# Side-chain edits in a minibinder against the Ephexin-1 DH domain

The target is the DH domain of human Ephexin-1: KLQEAMFELVTSEASYYKSLNLLVSHFMENERIRKILHPSEAHILFSNVLDVLAVSERFLLELEHRMEENIVISDVCDIVYRYAADHFSVYITYVSNQTYQERTYKQLLQEKAAFRELIAQLELDPKCRGLPFSSFLILPFQRITRLKLLVQNILKRVEERSERECTALDAHKELEMVVKACNEG

The starting minibinder: GEIERYRRLFKRILRELIDIMADAEDAARAGGSDADYDDFQRRLAETERFVEGIIERFRGDPAGRPVYRTARQFLNLIRIFQRLVARWFAAR

Modelled complex:
Amino acid sequence: KLQEAMFELVTSEASYYKSLNLLVSHFMENERIRKILHPSEAHILFSNVLDVLAVSERFLLELEHRMEENIVISDVCDIVYRYAADHFSVYITYVSNQTYQERTYKQLLQEKAAFRELIAQLELDPKCRGLPFSSFLILPFQRITRLKLLVQNILKRVEERSERECTALDAHKELEMVVKACNEG
Amino acid sequence: GEIERYRRLFKRILRELIDIMADAEDAARAGGSDADYDDFQRRLAETERFVEGIIERFRGDPAGRPVYRTARQFLNLIRIFQRLVARWFAAR
């Protein structure tokens, strides 16, 4: 049960990274999107998503390396703790701008027929699996919330008064602080 | 040597398994079809059979014991992954 919970944390980060990379490569970096959007519109719409992607990539690489060293994972909450403490402020920035992001997206859909038509076209790509563009924009907030729940699941399965319990508690506390900051933004 | 070749093989298998799992989770979250589910389970089963072959090759071979042990760990991982995919698709 503990191994399963830790594997799920790793594999869900891989899934999240792929979806976030798609937001960047298929939408943000699309040349036609770049031509239609004023730089200020693109800045608001995509926020600091490149920073979030970079953090996710490094976090995932560390998680994968832990598995490569030993498929029977000793712990992942030490990695979660370090990243939440040192690197997850990018999520706070991203989520605090999410209201402006959402308004800008709605305005672009209403005011720019070319943008509306292009987004609809890009959404048809099988890589999107039928999901709308707006569902990709909310991924970072969903991820940080889910990561907290995944750590809670690990915490339920570690030995009481163990080093793993201490590390999971520390990771959970840091994630709570990140989520609280996201909600207050 | 042979041991080092299998270490590299296991690293490739792990990367493939994580990629399958990421795709499976994405598909399930998007309301993936029964055909998607069957495909992911088929891919996991193919990897399972490959790993079982490695287990059989090194069963009872003292020189290949590290490969045998790692292969058995991978078999357990694949079975965990099969259960995770089933859970995700049931909840889609």

All structures and outcomes here are predictions, with no binding experiment behind them.

## Trial 1: D19E and Q73F

The starting sequence is our first working design. Its Asp19, on helix 1, forms a salt bridge with target Lys18, while Gln73, on helix 3, rests against target loop residues Ile71 and Val72. With D19E and Q73F together, predicted affinity falls sharply.

The binder can no longer be placed reliably, so there are no new contacts to interpret, and neither edit can be blamed alone. Both are dropped.

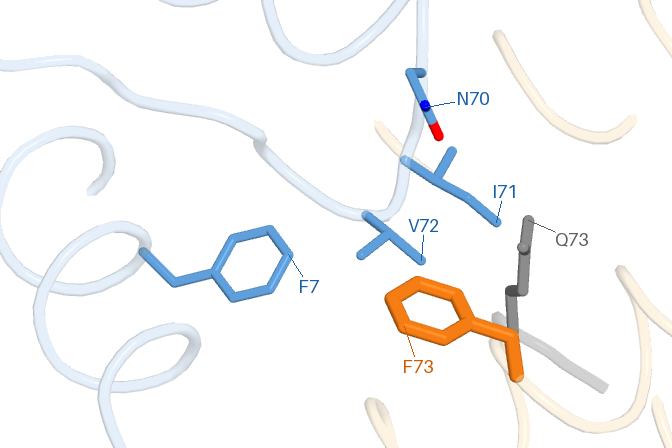
Q73F near target Phe7, Asn70, Ile71 and Val72, with the old side chain gray, the new one orange and target residues blue. These views use one predicted model apiece and draw its polar contacts as dashes; the text goes by what most predictions agree on, which may be fewer bonds.

## Trial 2: R29Q

R29Q neutralizes a helix 1 arginine that sits near another positive charge, target Arg146. The edit is expected to reduce affinity.

Gln29 only grazes Arg146, and binder Ala30, Leu77 and Ile80 lose their packing against target Leu131, Met67 and Glu4, respectively. Those losses may outweigh any relief from repulsion. Arg29 stays.

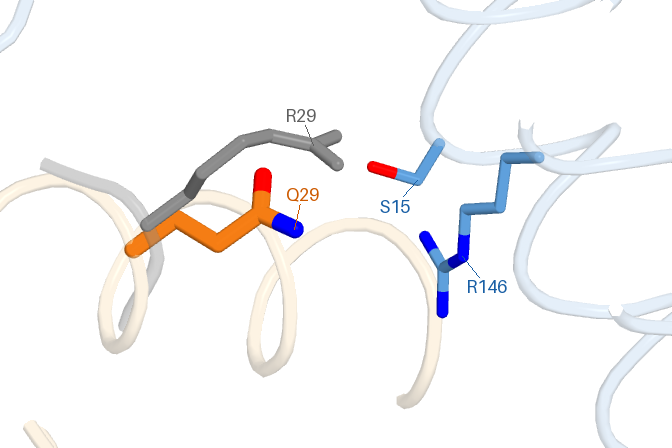
R29Q beside target Ser15 and Arg146.

## Trial 3: F74W

On helix 3, Phe74 lies against target Ile71, and F74W enlarges its ring. Predicted affinity falls.

Trp74 still meets Ile71, but binder Leu14 and Gln73 no longer do, and polar contacts shift along helix 1. Perhaps the bulky indole crowds its neighbors away from the loop. The working design keeps Phe74.

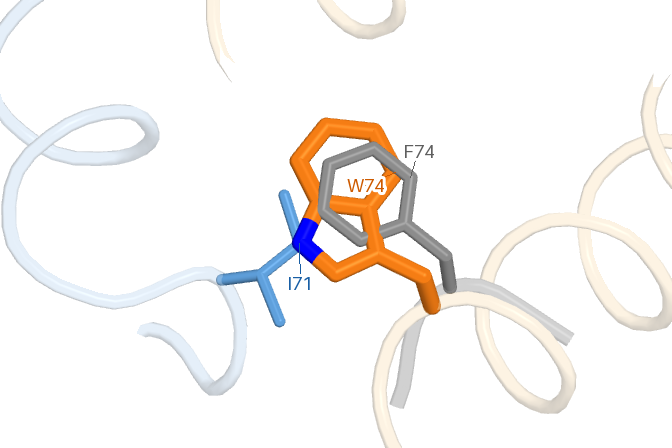
F74W beside target Ile71.

## Trial 4: E25D

Glu25 on helix 1 touches target Ser12 and Ser15 and pairs with Arg146. E25D, which shortens it by a methylene, is expected to enhance affinity.

Asp25 keeps the salt bridge and adds a hydrogen bond to Ser15. That serine also bonds to the backbone of binder Ala22, while binder Asp26 leaves it and pairs with target Arg129. The shorter acid probably suits the spacing of Ser15 and Arg146 better. E25D enters the working design.

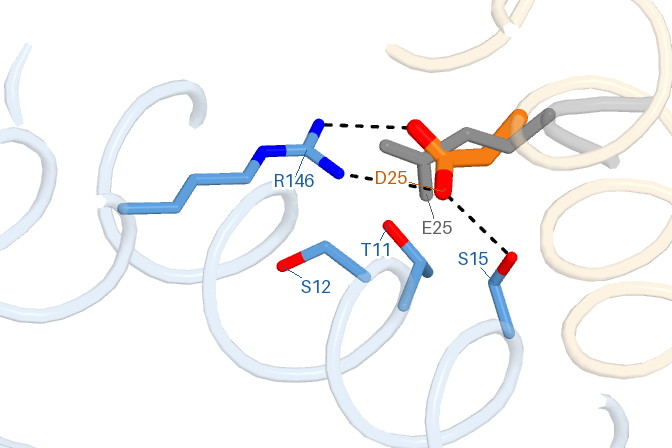
E25D among target Thr11, Ser12, Ser15 and Arg146.

## Trial 5: D25K

D25K reverses the charge of that same binder aspartate, the partner of target Ser15 and Arg146. This is expected to hurt.

Lys25 still leans on Ser15, but the hydrogen bond and salt bridge are gone, and a positive charge now faces Arg146. Trading attraction for repulsion is the likely cost, and Asp25 remains.

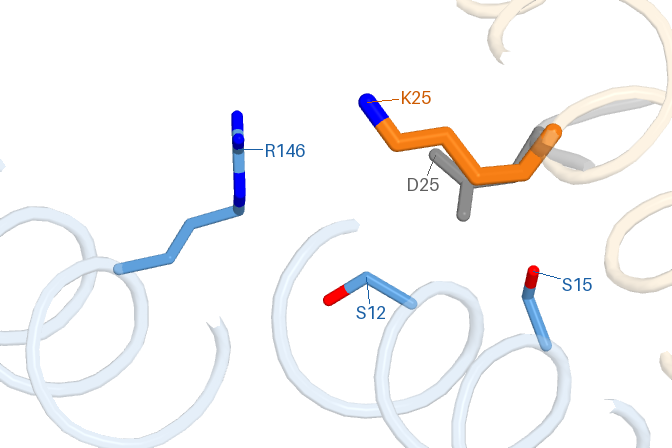
D25K with target Ser12, Ser15 and Arg146.

## Trial 6: D25Q and R29T

D25Q and R29T remove opposite binder charges near target Arg146: Asp25, which pairs with it and bonds to Ser15, and the nearby Arg29. Predicted affinity falls for the pair.

Gln25 touches target Ser12 and Ser15 without a salt bridge, and Thr29 finds no consistent partner. Binder Arg15 also loses its bridge to target Glu68. Losing the acid plausibly matters, but replacing Arg29 was unfavorable by itself in trial 2, so either edit could contribute. Neither is kept.

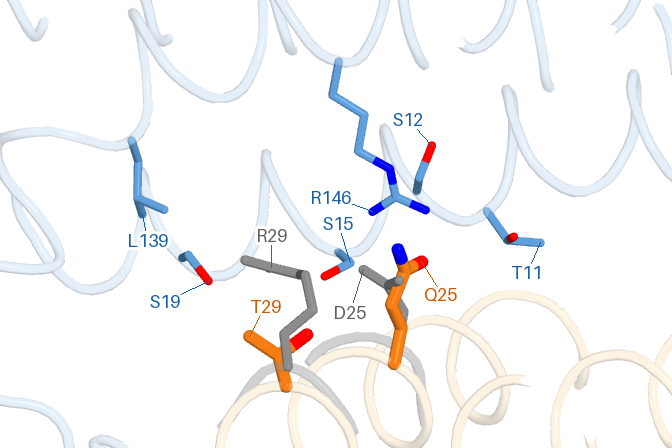
D25Q and R29T with target Thr11, Ser12, Ser15, Ser19, Leu139 and Arg146.

## Trial 7: D26M and F74Y

Binder Asp26 has a backbone hydrogen bond with target Ser15, a hydrogen bond to Ser19 and a salt bridge to Arg129, while binder Phe74 contacts target Ile71. Together, D26M and F74Y are expected to help.

Met26 gives up those polar contacts to lie along target Ser15 and Lys18. Tyr74 stays on Ile71, and binder Leu77 regains target Met67. Methionine may benefit from covering the lysine's aliphatic stem, although this trial cannot divide the credit. Both edits are carried forward.

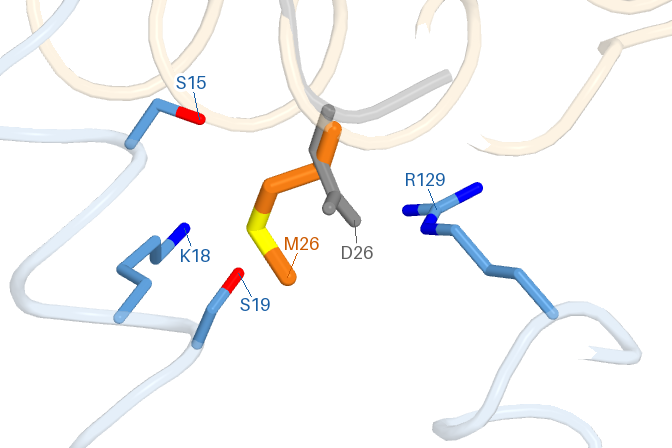
D26M with target Ser15, Lys18, Ser19 and Arg129.

## Trial 8: L77I

Leu77 on helix 3 faces a hydrophobic patch of target Phe7, Met67 and Ile71. Moving its branch point with L77I leaves predicted affinity about the same.

Ile77 holds Phe7 and Ile71 but lets go of Met67, which binder Ile18 picks up. The packing seems merely redistributed, and the edit is not adopted.

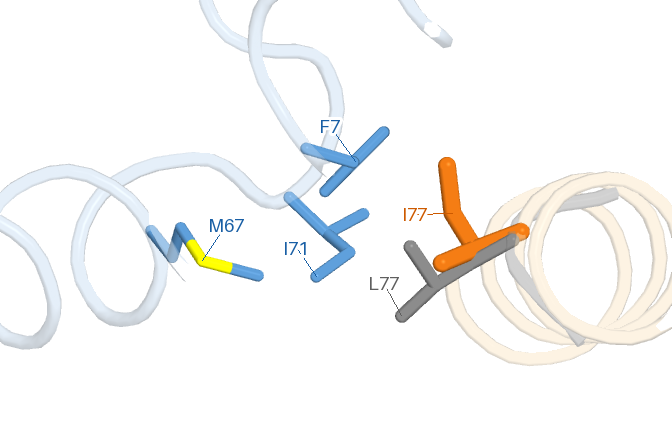
L77I with target Phe7, Met67 and Ile71.

## Trial 9: F81M

F81M swaps a helix 3 ring, seated against target Phe7 and Thr11, for a flexible chain. It is expected to reduce affinity.

Met81 loses Phe7 and only brushes Thr11, and binder Leu77 slips off target Met67. Looser packing in this area may contribute. Phe81 is retained.

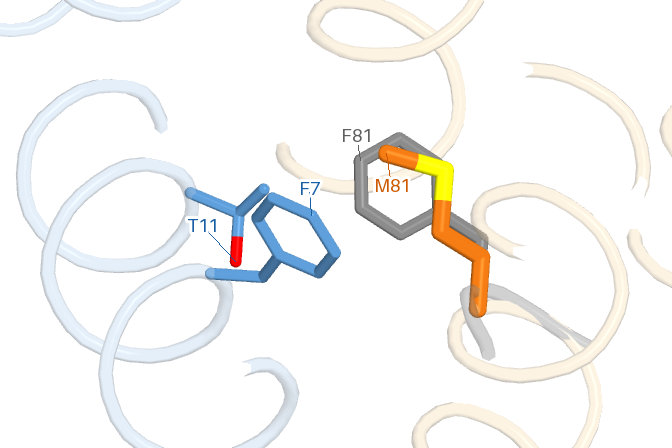
F81M beside target Phe7 and Thr11.

## Trial 10: R83H

Arg83 on helix 3 forms a salt bridge with target Glu4. After R83H, predicted affinity is essentially unchanged.

His83 hydrogen-bonds to the same glutamate, which suggests that a polar partner suffices here without a full positive charge. The working design keeps arginine.

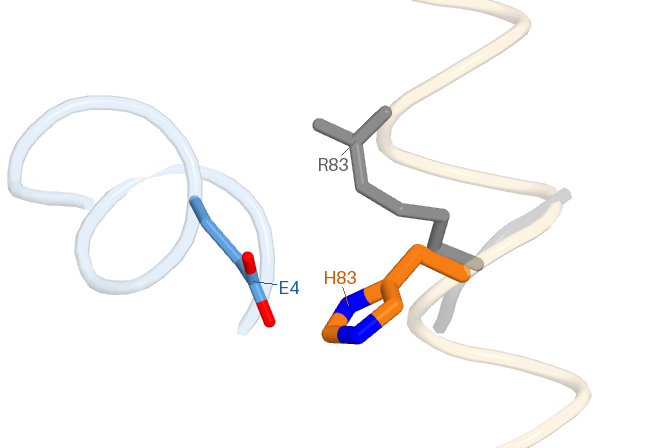
R83H beside target Glu4.

## Trial 11: Y74F and F81L

Y74F removes the hydroxyl from the binder ring on target Ile71, and F81L replaces the ring on target Phe7 and Thr11. Predicted affinity holds roughly steady.

Phe74 maintains its contact, while Leu81 scarcely reaches Phe7. Binder Met26 shifts from target Ser15 and Lys18 to pack against Arg129 and Phe136. Since leucine also makes little contact, lost packing at position 81 may not fully explain the methionine result, though these two edits could be offsetting each other. Neither is taken up.

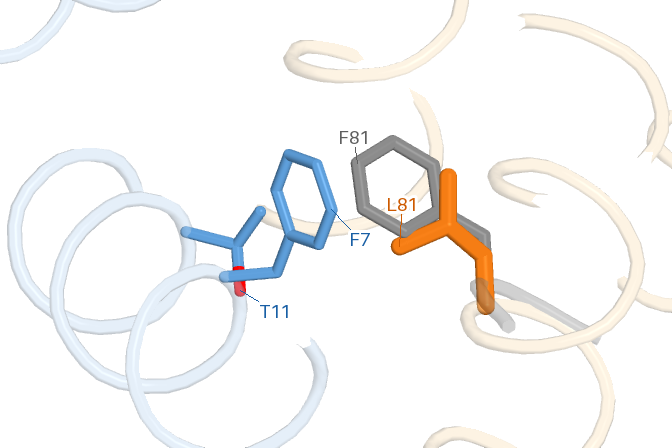
F81L beside target Phe7 and Thr11.

## Trial 12: A27D

Ala27 on helix 1 touches Arg129 in a target loop, and A27D puts an acid there. The edit is expected to make little difference.

Both Asp27 and binder Asp23 now pair with Arg129, but binder Arg87 loses its bridge to target Glu8, and Leu77 its contact with target Met67. The changes may cancel, or the new ion pairs may barely repay their desolvation. Ala27 stays.

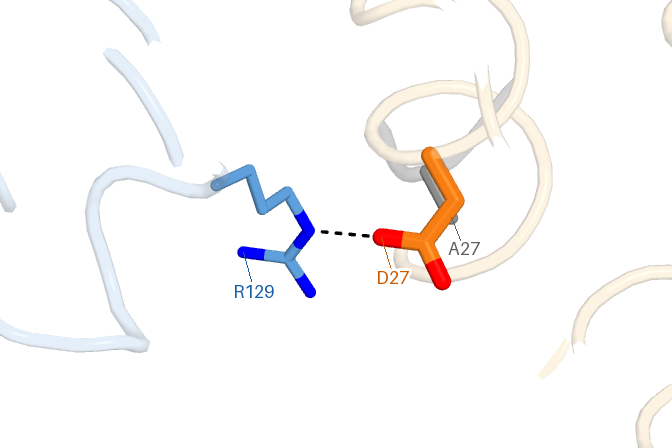
A27D beside target Arg129.

## Trial 13: L77A

L77A trims the binder leucine facing target Phe7, Met67 and Ile71 down to a methyl group. Predicted affinity rises slightly.

Ala77 still reaches Phe7 and Ile71, and binder Leu84 now meets Phe7, although binder Leu14 and Ala27 lose target Ile71 and Arg129, respectively. A small residue may let helix 3 settle more comfortably. As with isoleucine, reaching Met67 from here looks dispensable. L77A joins the working design.

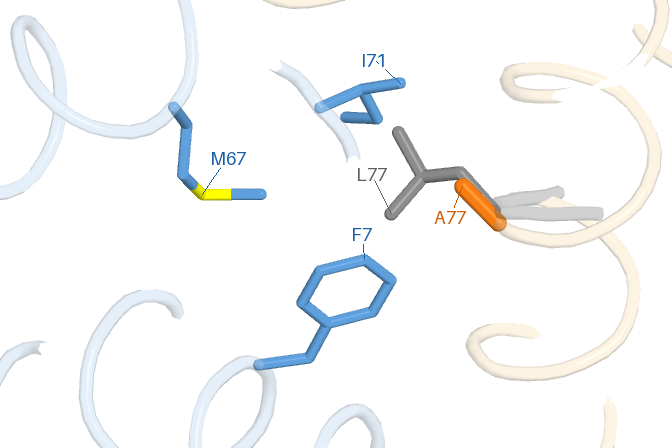
L77A with target Phe7, Met67 and Ile71.

## Trial 14: I18N and F81W

Ile18 on helix 1 rests against target Glu64, and Phe81 on helix 3 against target Phe7 and Thr11. Combining I18N with F81W is expected to hurt.

Asn18 makes only glancing contact with Glu64 and Met67 of the target, whereas Trp81 packs against Phe7 and Met67 and hydrogen-bonds to Thr11. The cost could lie in losing the isoleucine's nonpolar surface or in accommodating the larger ring. Both edits are set aside.

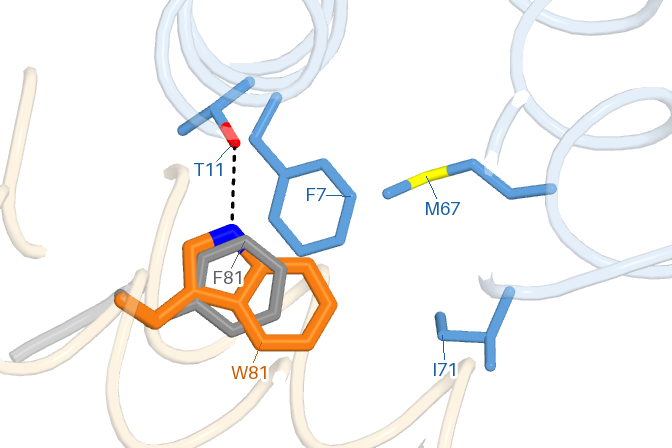
F81W with target Phe7, Thr11, Met67 and Ile71.

## E25D, D26M, F74Y and L77A together

The best design overall is the one from trial 13, whose predicted affinity is far above that of the start.

Its sequence: GEIERYRRLFKRILRELIDIMADADMAARAGGSDADYDDFQRRLAETERFVEGIIERFRGDPAGRPVYRTARQYLNAIRIFQRLVARWFAAR

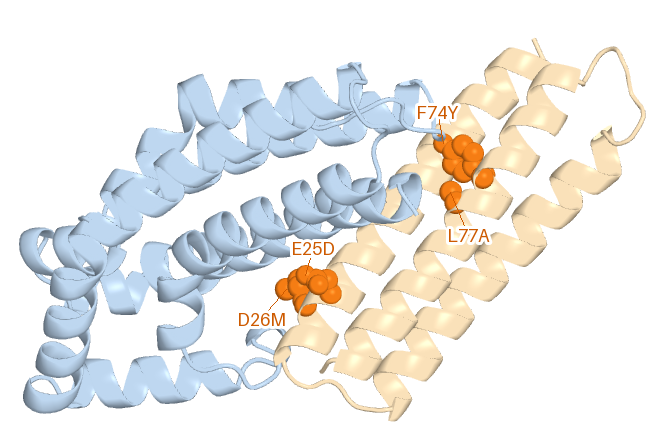
The whole complex, with the target pale blue, the binder pale orange and the side chains changed by E25D, D26M, F74Y and L77A as orange spheres.

## What this target wants from a binder

The predictions favor an interface carried by binder helices 1 and 3. On helix 1, the clearest preference is a short acid at position 25, engaging target Ser15 and Arg146. Methionine at 26 is favored in combination with tyrosine at 74. In the final model, binder Asp19 and Asp23 pair with target Lys18 and binder Arg15 with target Glu68, while binder Leu14, Ile18, Met21 and Ala22 supply packing, though none of these is tested alone.

On helix 3, the predictions favor a single aromatic ring at 74 against target Ile71 and, slightly, alanine at 77 against target Phe7 and Ile71. Phenylalanine is the best-supported choice at 81, with leucine tolerated alongside Y74F. Binder Arg83, Arg87 and Trp88 provide polar partners for target Glu4 and Glu8, and histidine serves about equally at 83.

The predictions argue against lysine at 25, glutamine at 29, tryptophan at 74 and methionine at 81. They also disfavor D25Q with R29T, I18N with F81W and, most strongly, D19E with Q73F.